Nanobody mutations against methionine--tRNA ligase

The target was methionine--tRNA ligase, the enzyme that loads methionine onto its tRNA, and the sequence used may represent just one domain. All structures and binding outcomes here were computed, and none was measured.

Target sequence: MNFGDKMDINVKLEDFQKIDMRVGKIKEVKDIEGSKNLYHLIIDLGDKEYNSVAGIANAYKKEELIGKKVIVITNLEPRKIRGILSNCMILAAVDNDKISLLTIDKDLNVGSKIF

Starting nanobody: QVQLQESGGGLVQAGGSLRLSCAASGSIFSLNSVGWYRQAPGKEREFVAGITAVRSTNYADSVKGRFTISRDNAKNTVYLQMNSLKPEDTAVYYCAVDLFPLPGRTDWTPEDFDYWGQGTQVTVSS

In silico complex, binder last:
């Protein structure tokens, strides 16, 4: 099998710098009607609360998510998902059917910038 | 603008095999999640199989063990290998693509897909 999933191109530094990534904090976790995999997340980024949708319900209980600091992309084009306008995207690592949210190793304030 | 083209449908006897292809073209950098759906006359469109960008797969219970979904990202093409076909598999088969990269997503309804193909007829004779 080739490595078709791995990108075989270089990204320009200027393209990478267009992506705004911040430390966020999960404030609320809601079920989405009709889905067993998706959560509606309310994420605090310091300036305001943002909506996100993520397929992490199989891996995380709601109580372990509340208060968790996560890494989010704040400037991806918003998209309506199951009636929810998602205006930020939470980052995770995926290995087959396992998923793990990205977080900070040492504690930093909500809204801290990711390089 | 993305176009999806299914091919590989046709008439086959029960117990036979067919391989469907879904080729994506147009203004697309890469596929993300692709699903196969089918619709028999008088029935609602139902999920058959799906594959994510990280090649995680999911199948309807009615096709598990008989159908295999796979992808060739270099060709922007997804395949559905259908073995041990039954008359109940008779339907128009549609491919659909979701371009939005939600981490860990495994749950789609038809309204969640950005683009749909035109469909290809599969007829399984008894």
């Amino acid at each position: 099998m080739n490595f078709g999933d791995k990108m075989d191109i270089n990204v320009k530094l200027e393209d990478f710098q267009k992506i705004d990534m911040r430390v966020g904090k999960i404030k609320e976790v809601k079920d989405i009607e009709g889905s067993k995999n998706l959560y509606h997340l309310i994420i605090d980024l310091g300036d305001k609360e943002y909506n996100s949708v993520a397929g992490i319900a199989n891996a995380y209980k709601k109580e372990e998510l509340i208060g968790k600091k996560v890494i989010v992309i704040t400037n991806l084009e918003p998209r309506k998902i199951r009636g929810i306008l998602s205006n930020c995207m939470i980052l995770a690592a995926v290995d087959n059917d396992k998923i793990s949210l990205l977080t900070i190793d040492k504690d930093l304030n909500v809204g801290s910038k990711i390089f | 603008q993305v176009q999806l083209q299914e091919s590989g449908g046709g008439l086959v006897q029960a117990g036979g095999s067919l391989r469907l292809s879904c080729a994506a073209s147009g203004s697309i950098f890469s596929l993300n999640s692709v699903g196969w759906y089918r619709q028999a006359p008088g029935k609602e469109r139902e999920f058959v199989a799906g594959i994510t960008a990280v090649r995680s797969t999911n199948y309807a219970d009615s096709v598990k063990g008989r159908f295999t979904i796979s992808r060739d990202n270099a060709k922007n093409t997804v395949y559905l290998q259908m073995n041990s076909l039954k008359p109940e598999d008779t339907a128009v088969y549609y491919c659909a693509v979701d371009l939005f990269p939600l981490p860990g997503r495994t749950d789609w309804t038809p309204e969640d897909f950005d683009y749909w193909g035109q469909g290809t007829q599969v007829t399984v004779s008894s």

Residues are numbered sequentially along each chain, without an antibody numbering scheme.

The starting design sat on the target mainly through CDR3. Its Phe100, Pro101, Leu102 and Pro103 covered a largely hydrophobic patch that included target Val53, Leu76, Ile81, Met89 and Ile90. Binder Gly104, Thr106 and Asp107 hydrogen-bonded to the target loop from Ser35 to Asn37. Binder Asp98 and Asp114 formed salt bridges with target Arg79, as did Asp107 and Asp112 with target Arg82. Outside CDR3, binder Arg55 and Asn73 engaged target Asp5, Ser56 reached target Asn96, and Phe29 touched target Met7 and Ile9.

Trial 1. When L102E/R105Q/T109I was introduced, the predicted complex was tighter. Binder Glu102 kept leucine's contacts with target Val53 and Ile81 and added a salt bridge to Arg79. Gln105 still lay against target Leu38 but removed a positive charge near Arg82, while Ile109 settled against that arginine, which threonine had only grazed. Better charge matching probably helped, although no mutation was tested alone. Binder Phe29 lost its contacts, but all three mutations were carried forward.

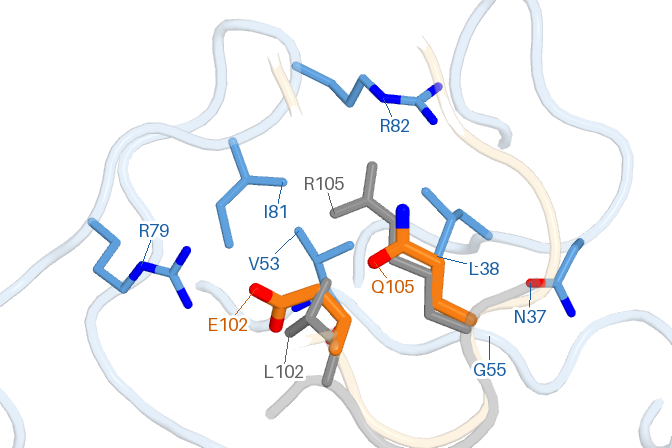
L102E and R105Q near target Leu38, Val53, Arg79, Ile81 and Arg82, with old side chains gray, new ones orange and target residues blue. The close-ups each come from a single predicted structure, whose polar contacts are dashed; the discussion ignores those that don't recur across predictions.

Trial 2. The S56N/E102V/D112Q variant gave a large loss in predicted affinity. Binder Asn56 kept the hydrogen bond to target Asn96 but not serine's bond to Asp97. Val102 retained hydrophobic contact, yet neither it nor Gln112 could form the former salt bridges to target Arg79 and Arg82. The binder shifted, plausibly because those charge pairs had anchored it.

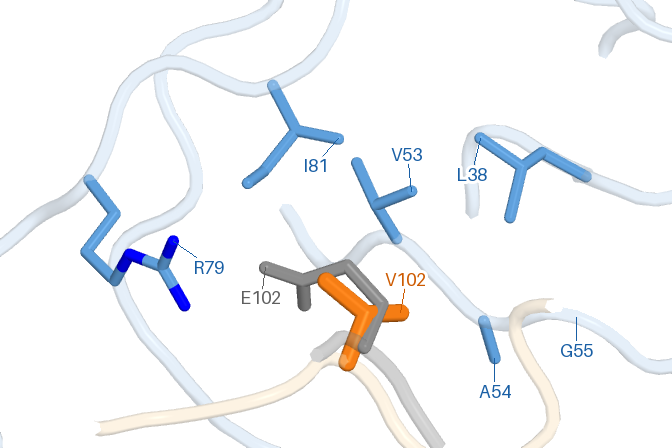
E102V with target Val53, Ala54, Arg79 and Ile81.

Trial 3. E102D/W108R was a probable severe impairment. No reliable binding arrangement emerged, so contacts could not explain the result. In principle, aspartate shortened the reach of binder position 102 toward target Arg79, and Arg108 put a positive charge where tryptophan had brushed target Arg82.

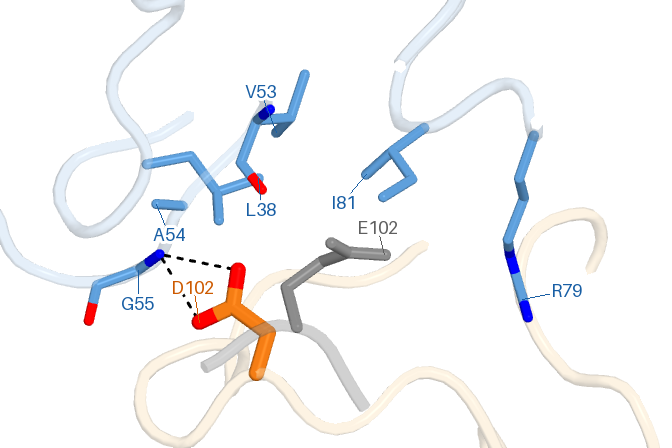
E102D with target Val53, Ala54, Arg79 and Ile81.

Trial 4. The E102D/T106Q/I109V variant was predicted to perform far worse than the best design so far. In a shifted pose, binder Asp102 contacted target Ala54 and Gly55 instead of Val53, Ile81 and Arg79, suggesting that the right charge also needed the right length. Gln106 lost threonine's hydrogen bonds to target Asn37, and the smaller Val109 scarcely reached Arg82.

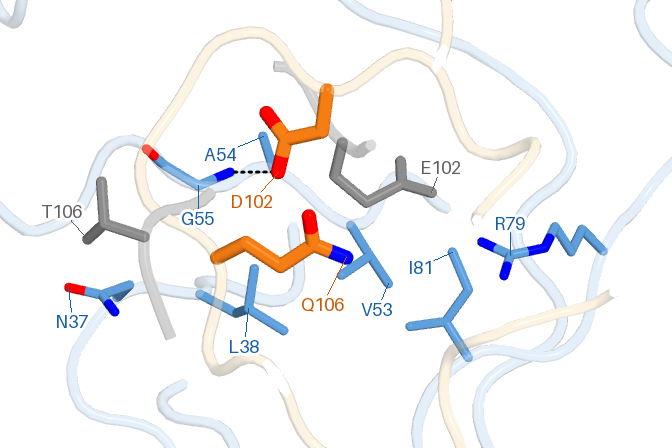
E102D and T106Q with target Asn37, Ala54, Gly55 and Arg79.

Trial 5. After E102Y/T106L, the binder showed a loss in computed affinity, and its pose moved. Tyr102 rested on target Val53 and Ala54, giving up Ile81 and the Arg79 salt bridge. Leu106 kept its backbone hydrogen bond to target Asn37 but had no hydroxyl for the side-chain bond. Greasier residues apparently did not repay the lost polar contacts.

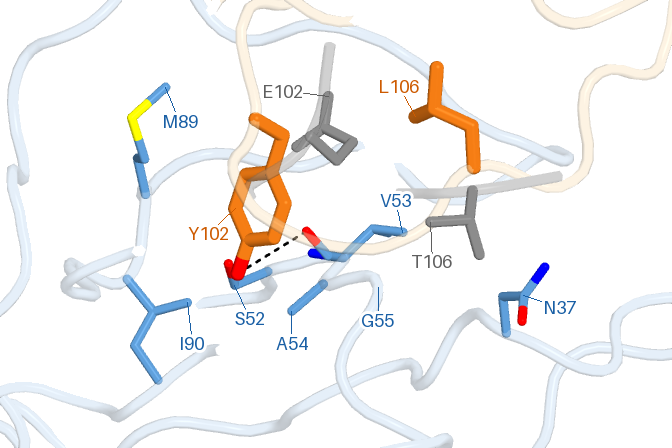
E102Y and T106L with target Asn37, Val53 and Ala54.

Trial 6. With S56T/F100R, the modelled complex was tighter than with the best design so far. Binder Arg100 kept phenylalanine's backbone hydrogen bond to target Arg79, lay along that residue and added a hydrogen bond to the Glu77 backbone. Its long, polar-tipped side chain may have suited this edge despite the nearby positive charge. Thr56 held target Asn96 but released Asp97. As the pose adjusted, binder Asp107 gained packing with target Asn37, and Asp112 gained a backbone bond to Arg79. Both mutations were carried forward, their separate contributions unknown.

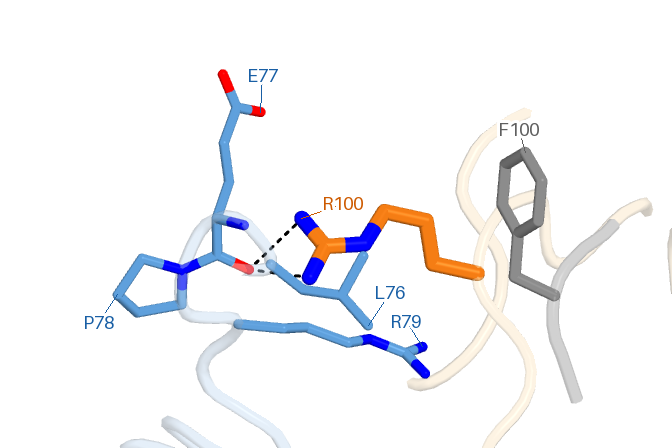
F100R with target Leu76, Glu77, Pro78 and Arg79.

Trial 7. The R55N/T56S/T106Q variant lost predicted affinity. Binder Asn55 had no lasting contact to replace arginine's salt bridge with target Asp5, and Ser56 lost the hydrogen bond to Asn96. Gln106 held target Asn37 through its backbone only. Serine had made the Asn96 bond in earlier designs, so that loss probably reflected the combination.

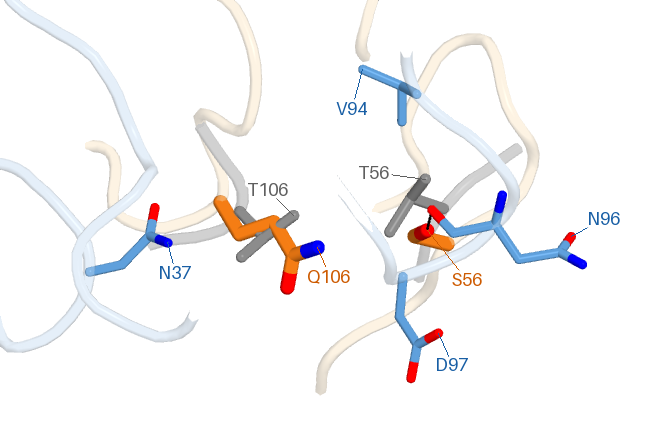
T106Q and T56S with target Asn37, Val94, Asn96 and Asp97.

Trial 8. R100H/Q105F amounted to a probable major impairment. The shorter binder His100 lost the hydrogen bonds to target Glu77 and Arg79. Phe105 left target Leu38 for Asp97, a poor partner for a nonpolar ring, and gained a backbone bond to Gly55. The pose shifted, and binder Gly104 and Thr106 lost bonds to target Asn37.

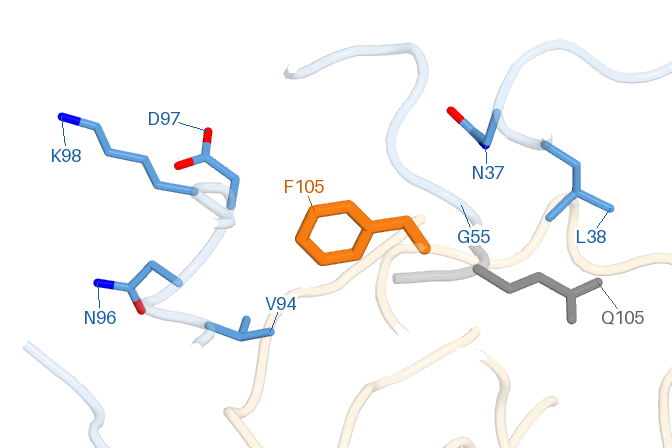
Q105F with target Asn37, Leu38, Gly55 and Asp97.

Trial 9. In the prediction, P103K/Q105K/D107Y performed far worse than the best design so far. It could not be placed with confidence, leaving the cause uncertain. Binder Pro103 had fitted against target Met89 and Ile90, an unpromising place for a charge, and Lys105 restored a positive charge near target Arg82. Tyr107 removed the carboxylate that had gripped the target's Ser35 to Asn37 loop.

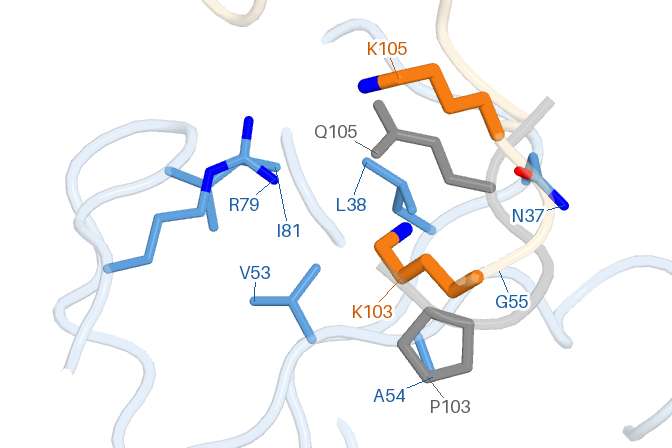
P103K and Q105K, laid onto the earlier design's pose, with target Asn37, Leu38, Val53 and Gly55.

Trial 10. After R100D/E102L/P103I, expected affinity fell far below that of the best design so far. Binder Asp100 gained a salt bridge to target Arg79 but lost the Glu77 bond, while Leu102 and Asp98 lost their bridges to Arg79. Ile103 kept target Gly55 and Met89 but not Ile90, and the pose moved. Relocating the negative charge thus seemed no substitute for the previous arrangement.

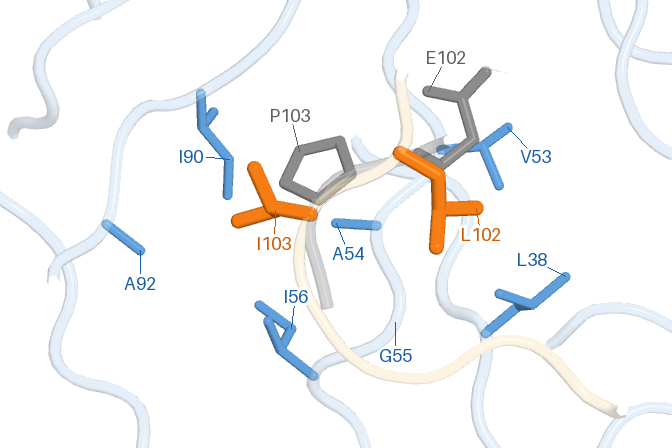
P103I and E102L with target Leu38, Val53, Gly55 and Ile90.

Trial 11. When R100K/W108F was introduced, the predicted complex was much weaker. Binder Lys100 kept only the backbone bond to target Arg79, suggesting that positive charge alone did not reproduce arginine's role. Phe108 made no steady contact, and binder Asp98, Pro103 and Asp107 also lost interactions. Trp108 had hardly touched the target, so it may have supported the loop's shape instead.

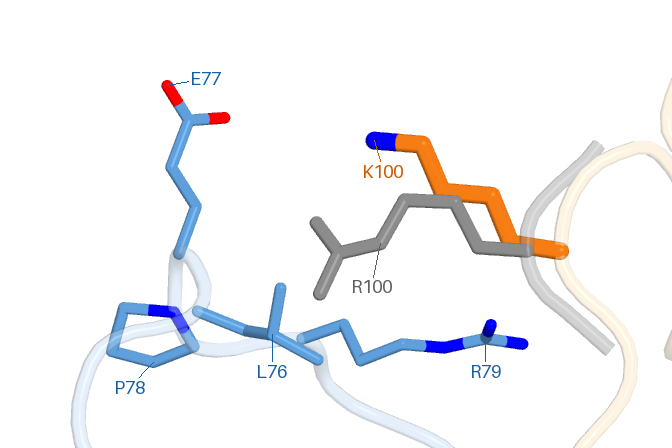
R100K with target Leu76, Glu77, Pro78 and Arg79.

Trial 12. The G104H/T106Q/I109V variant brought a steep drop in predicted affinity. Binder His104 touched target Gly55 and Ile99 but lost glycine's backbone bond to Asn37. Gln106 lacked threonine's side-chain bond, and Val109 drew back from target Arg82. With the pose displaced, binder Glu102 lost its salt bridge and Pro103 its bond to target Gly55. The loop may have had little room for a side chain at 104.

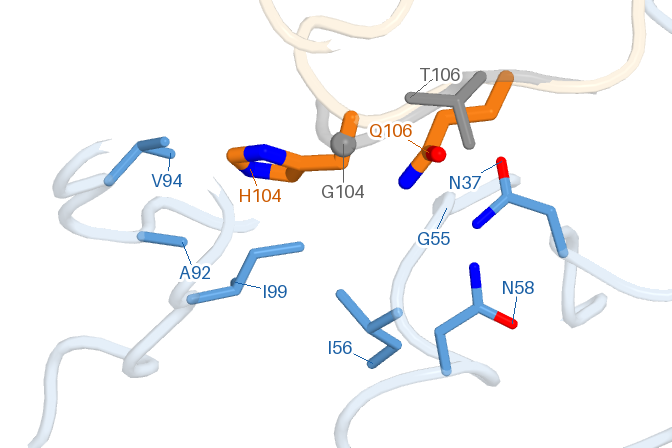
G104H and T106Q with target Asn37, Gly55 and Ile99.

Trial 13. R100V/E102D was a probable heavy setback. Without a dependable pose, the reason remained open. Both mutations shortened binder side chains that had reached target Glu77 or Arg79, and valine had no polar tip for hydrogen bonding.

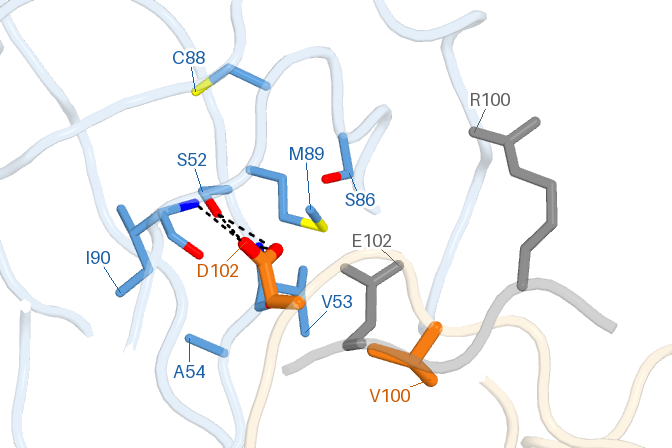
E102D and R100V with target Val53, Ala54, Ser86 and Met89.

Trial 14. The T106V/D112P variant was computed to fare far worse than the best design so far. No convincing pose was found to show why. Valine resembles threonine in shape but lacks the hydroxyl that had bonded to target Asn37. Proline at binder position 112 removed the charge that had paired with target Arg82 and would also constrain the backbone.

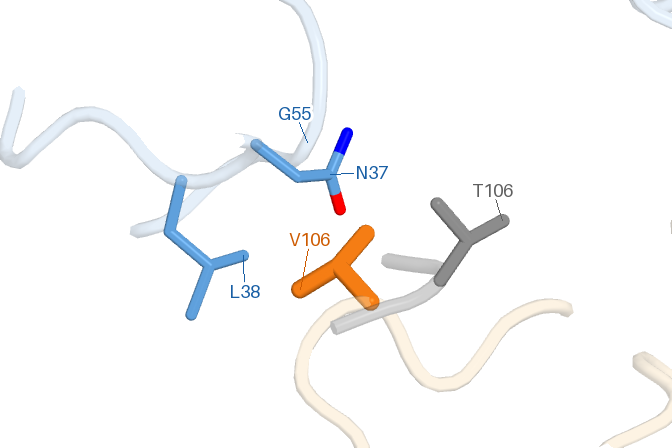
T106V, laid onto the earlier design's pose, with target Asn37, Leu38 and Gly55.

Trial 15. After D107E/I109V, the binder showed lower predicted affinity. Glu107 preserved most of aspartate's contacts but lost the hydrogen bond to the backbone of target Asn37, perhaps because it was too long. Val109 still rested against target Arg82. Binder Phe29 and Val54 gained contacts with target Met7 and Phe3, respectively, so the contacts explained the decline only partly.

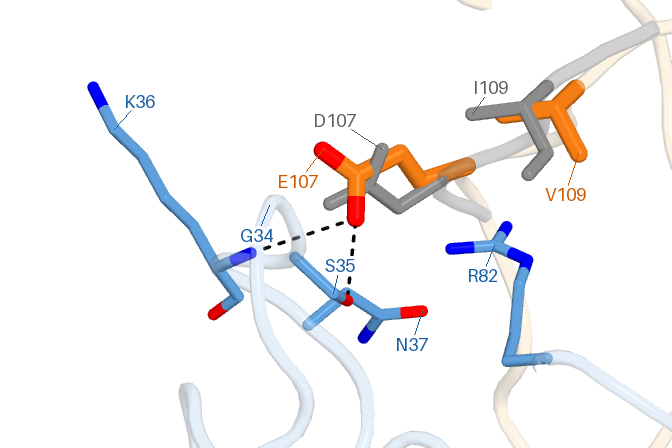
D107E and I109V with target Ser35, Lys36, Asn37 and Arg82.

Trial 16. With P101L/G104Y/I109R, the modelled complex was much weaker. Its placement was too uncertain to interpret contacts. Binder Pro101 had only skimmed the target, but it and Gly104 may have shaped the loop. Arg109 also introduced a like charge where isoleucine had touched target Arg82.

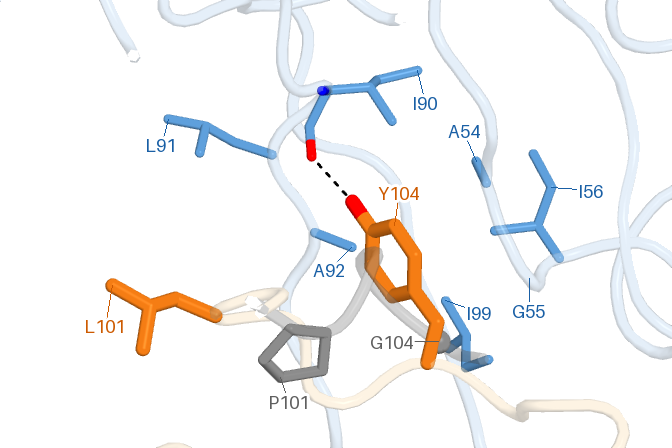
G104Y and P101L with target Ala54, Gly55, Ile90 and Ile99.

Trial 17. The V54S/R55E/E102W variant gave a large predicted loss in affinity. Binder Ser54 kept valine's contact with target Val94 and added a hydrogen bond to Asn96, but Glu55 could not pair with the equally negative Asp5. Trp102 lay against target Leu38 and Ile81, giving up Val53 and the Arg79 salt bridge. The pose shifted, and the new contacts apparently did not offset the lost charge pairs.

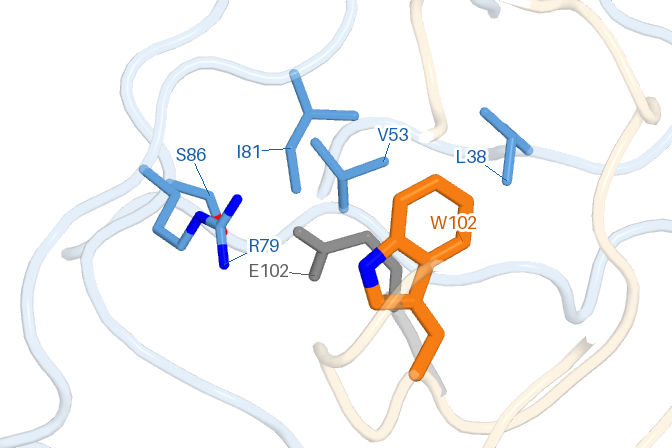
E102W with target Leu38, Val53, Arg79 and Ile81.

The best design overall came from trial 6 and carried S56T/F100R/L102E/Q105 in place of the starting residues, together with Ile109; written as mutations from the start, it was S56T/F100R/L102E/R105Q/T109I. It was predicted to bind better than the starting nanobody, with moderate confidence in the modelled interface.

Final nanobody: QVQLQESGGGLVQAGGSLRLSCAASGSIFSLNSVGWYRQAPGKEREFVAGITAVRTTNYADSVKGRFTISRDNAKNTVYLQMNSLKPEDTAVYYCAVDLRPEPGQTDWIPEDFDYWGQGTQVTVSS

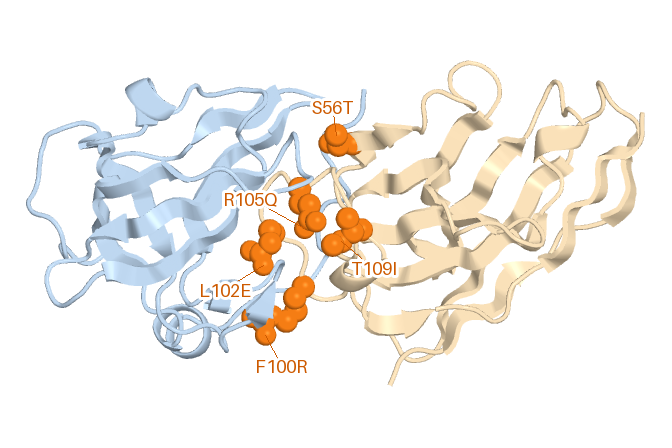
The final complex, with the target pale blue, the binder pale orange and side chains that differ from the start as orange spheres.

Because mutations always came in groups, the preferences at single positions are inferences. The predictions favored a CDR3 that met target Arg79 with Asp98 and Glu102, and target Arg82 with Asp112 and the nonpolar Ile109. Glutamate at binder position 102 combined hydrophobic contact with enough reach for a salt bridge, while arginine at 100 reached the target's Glu77 backbone. Binder Pro103 covered target Met89 and Ile90, and a neutral Gln105 lay against Leu38. The target's Ser35 to Asn37 loop was best served by small binder residues: Gly104, Thr106 with its hydroxyl, and Asp107. In CDR2, the predictions favored Arg55 opposite target Asp5 and a small hydrogen-bonding residue at 56. They disfavored shortening the side chains at 100 or 102, adding bulk at 104, 106 or 107, replacing Trp108, giving up salt bridges and placing positive charge beside target Arg82.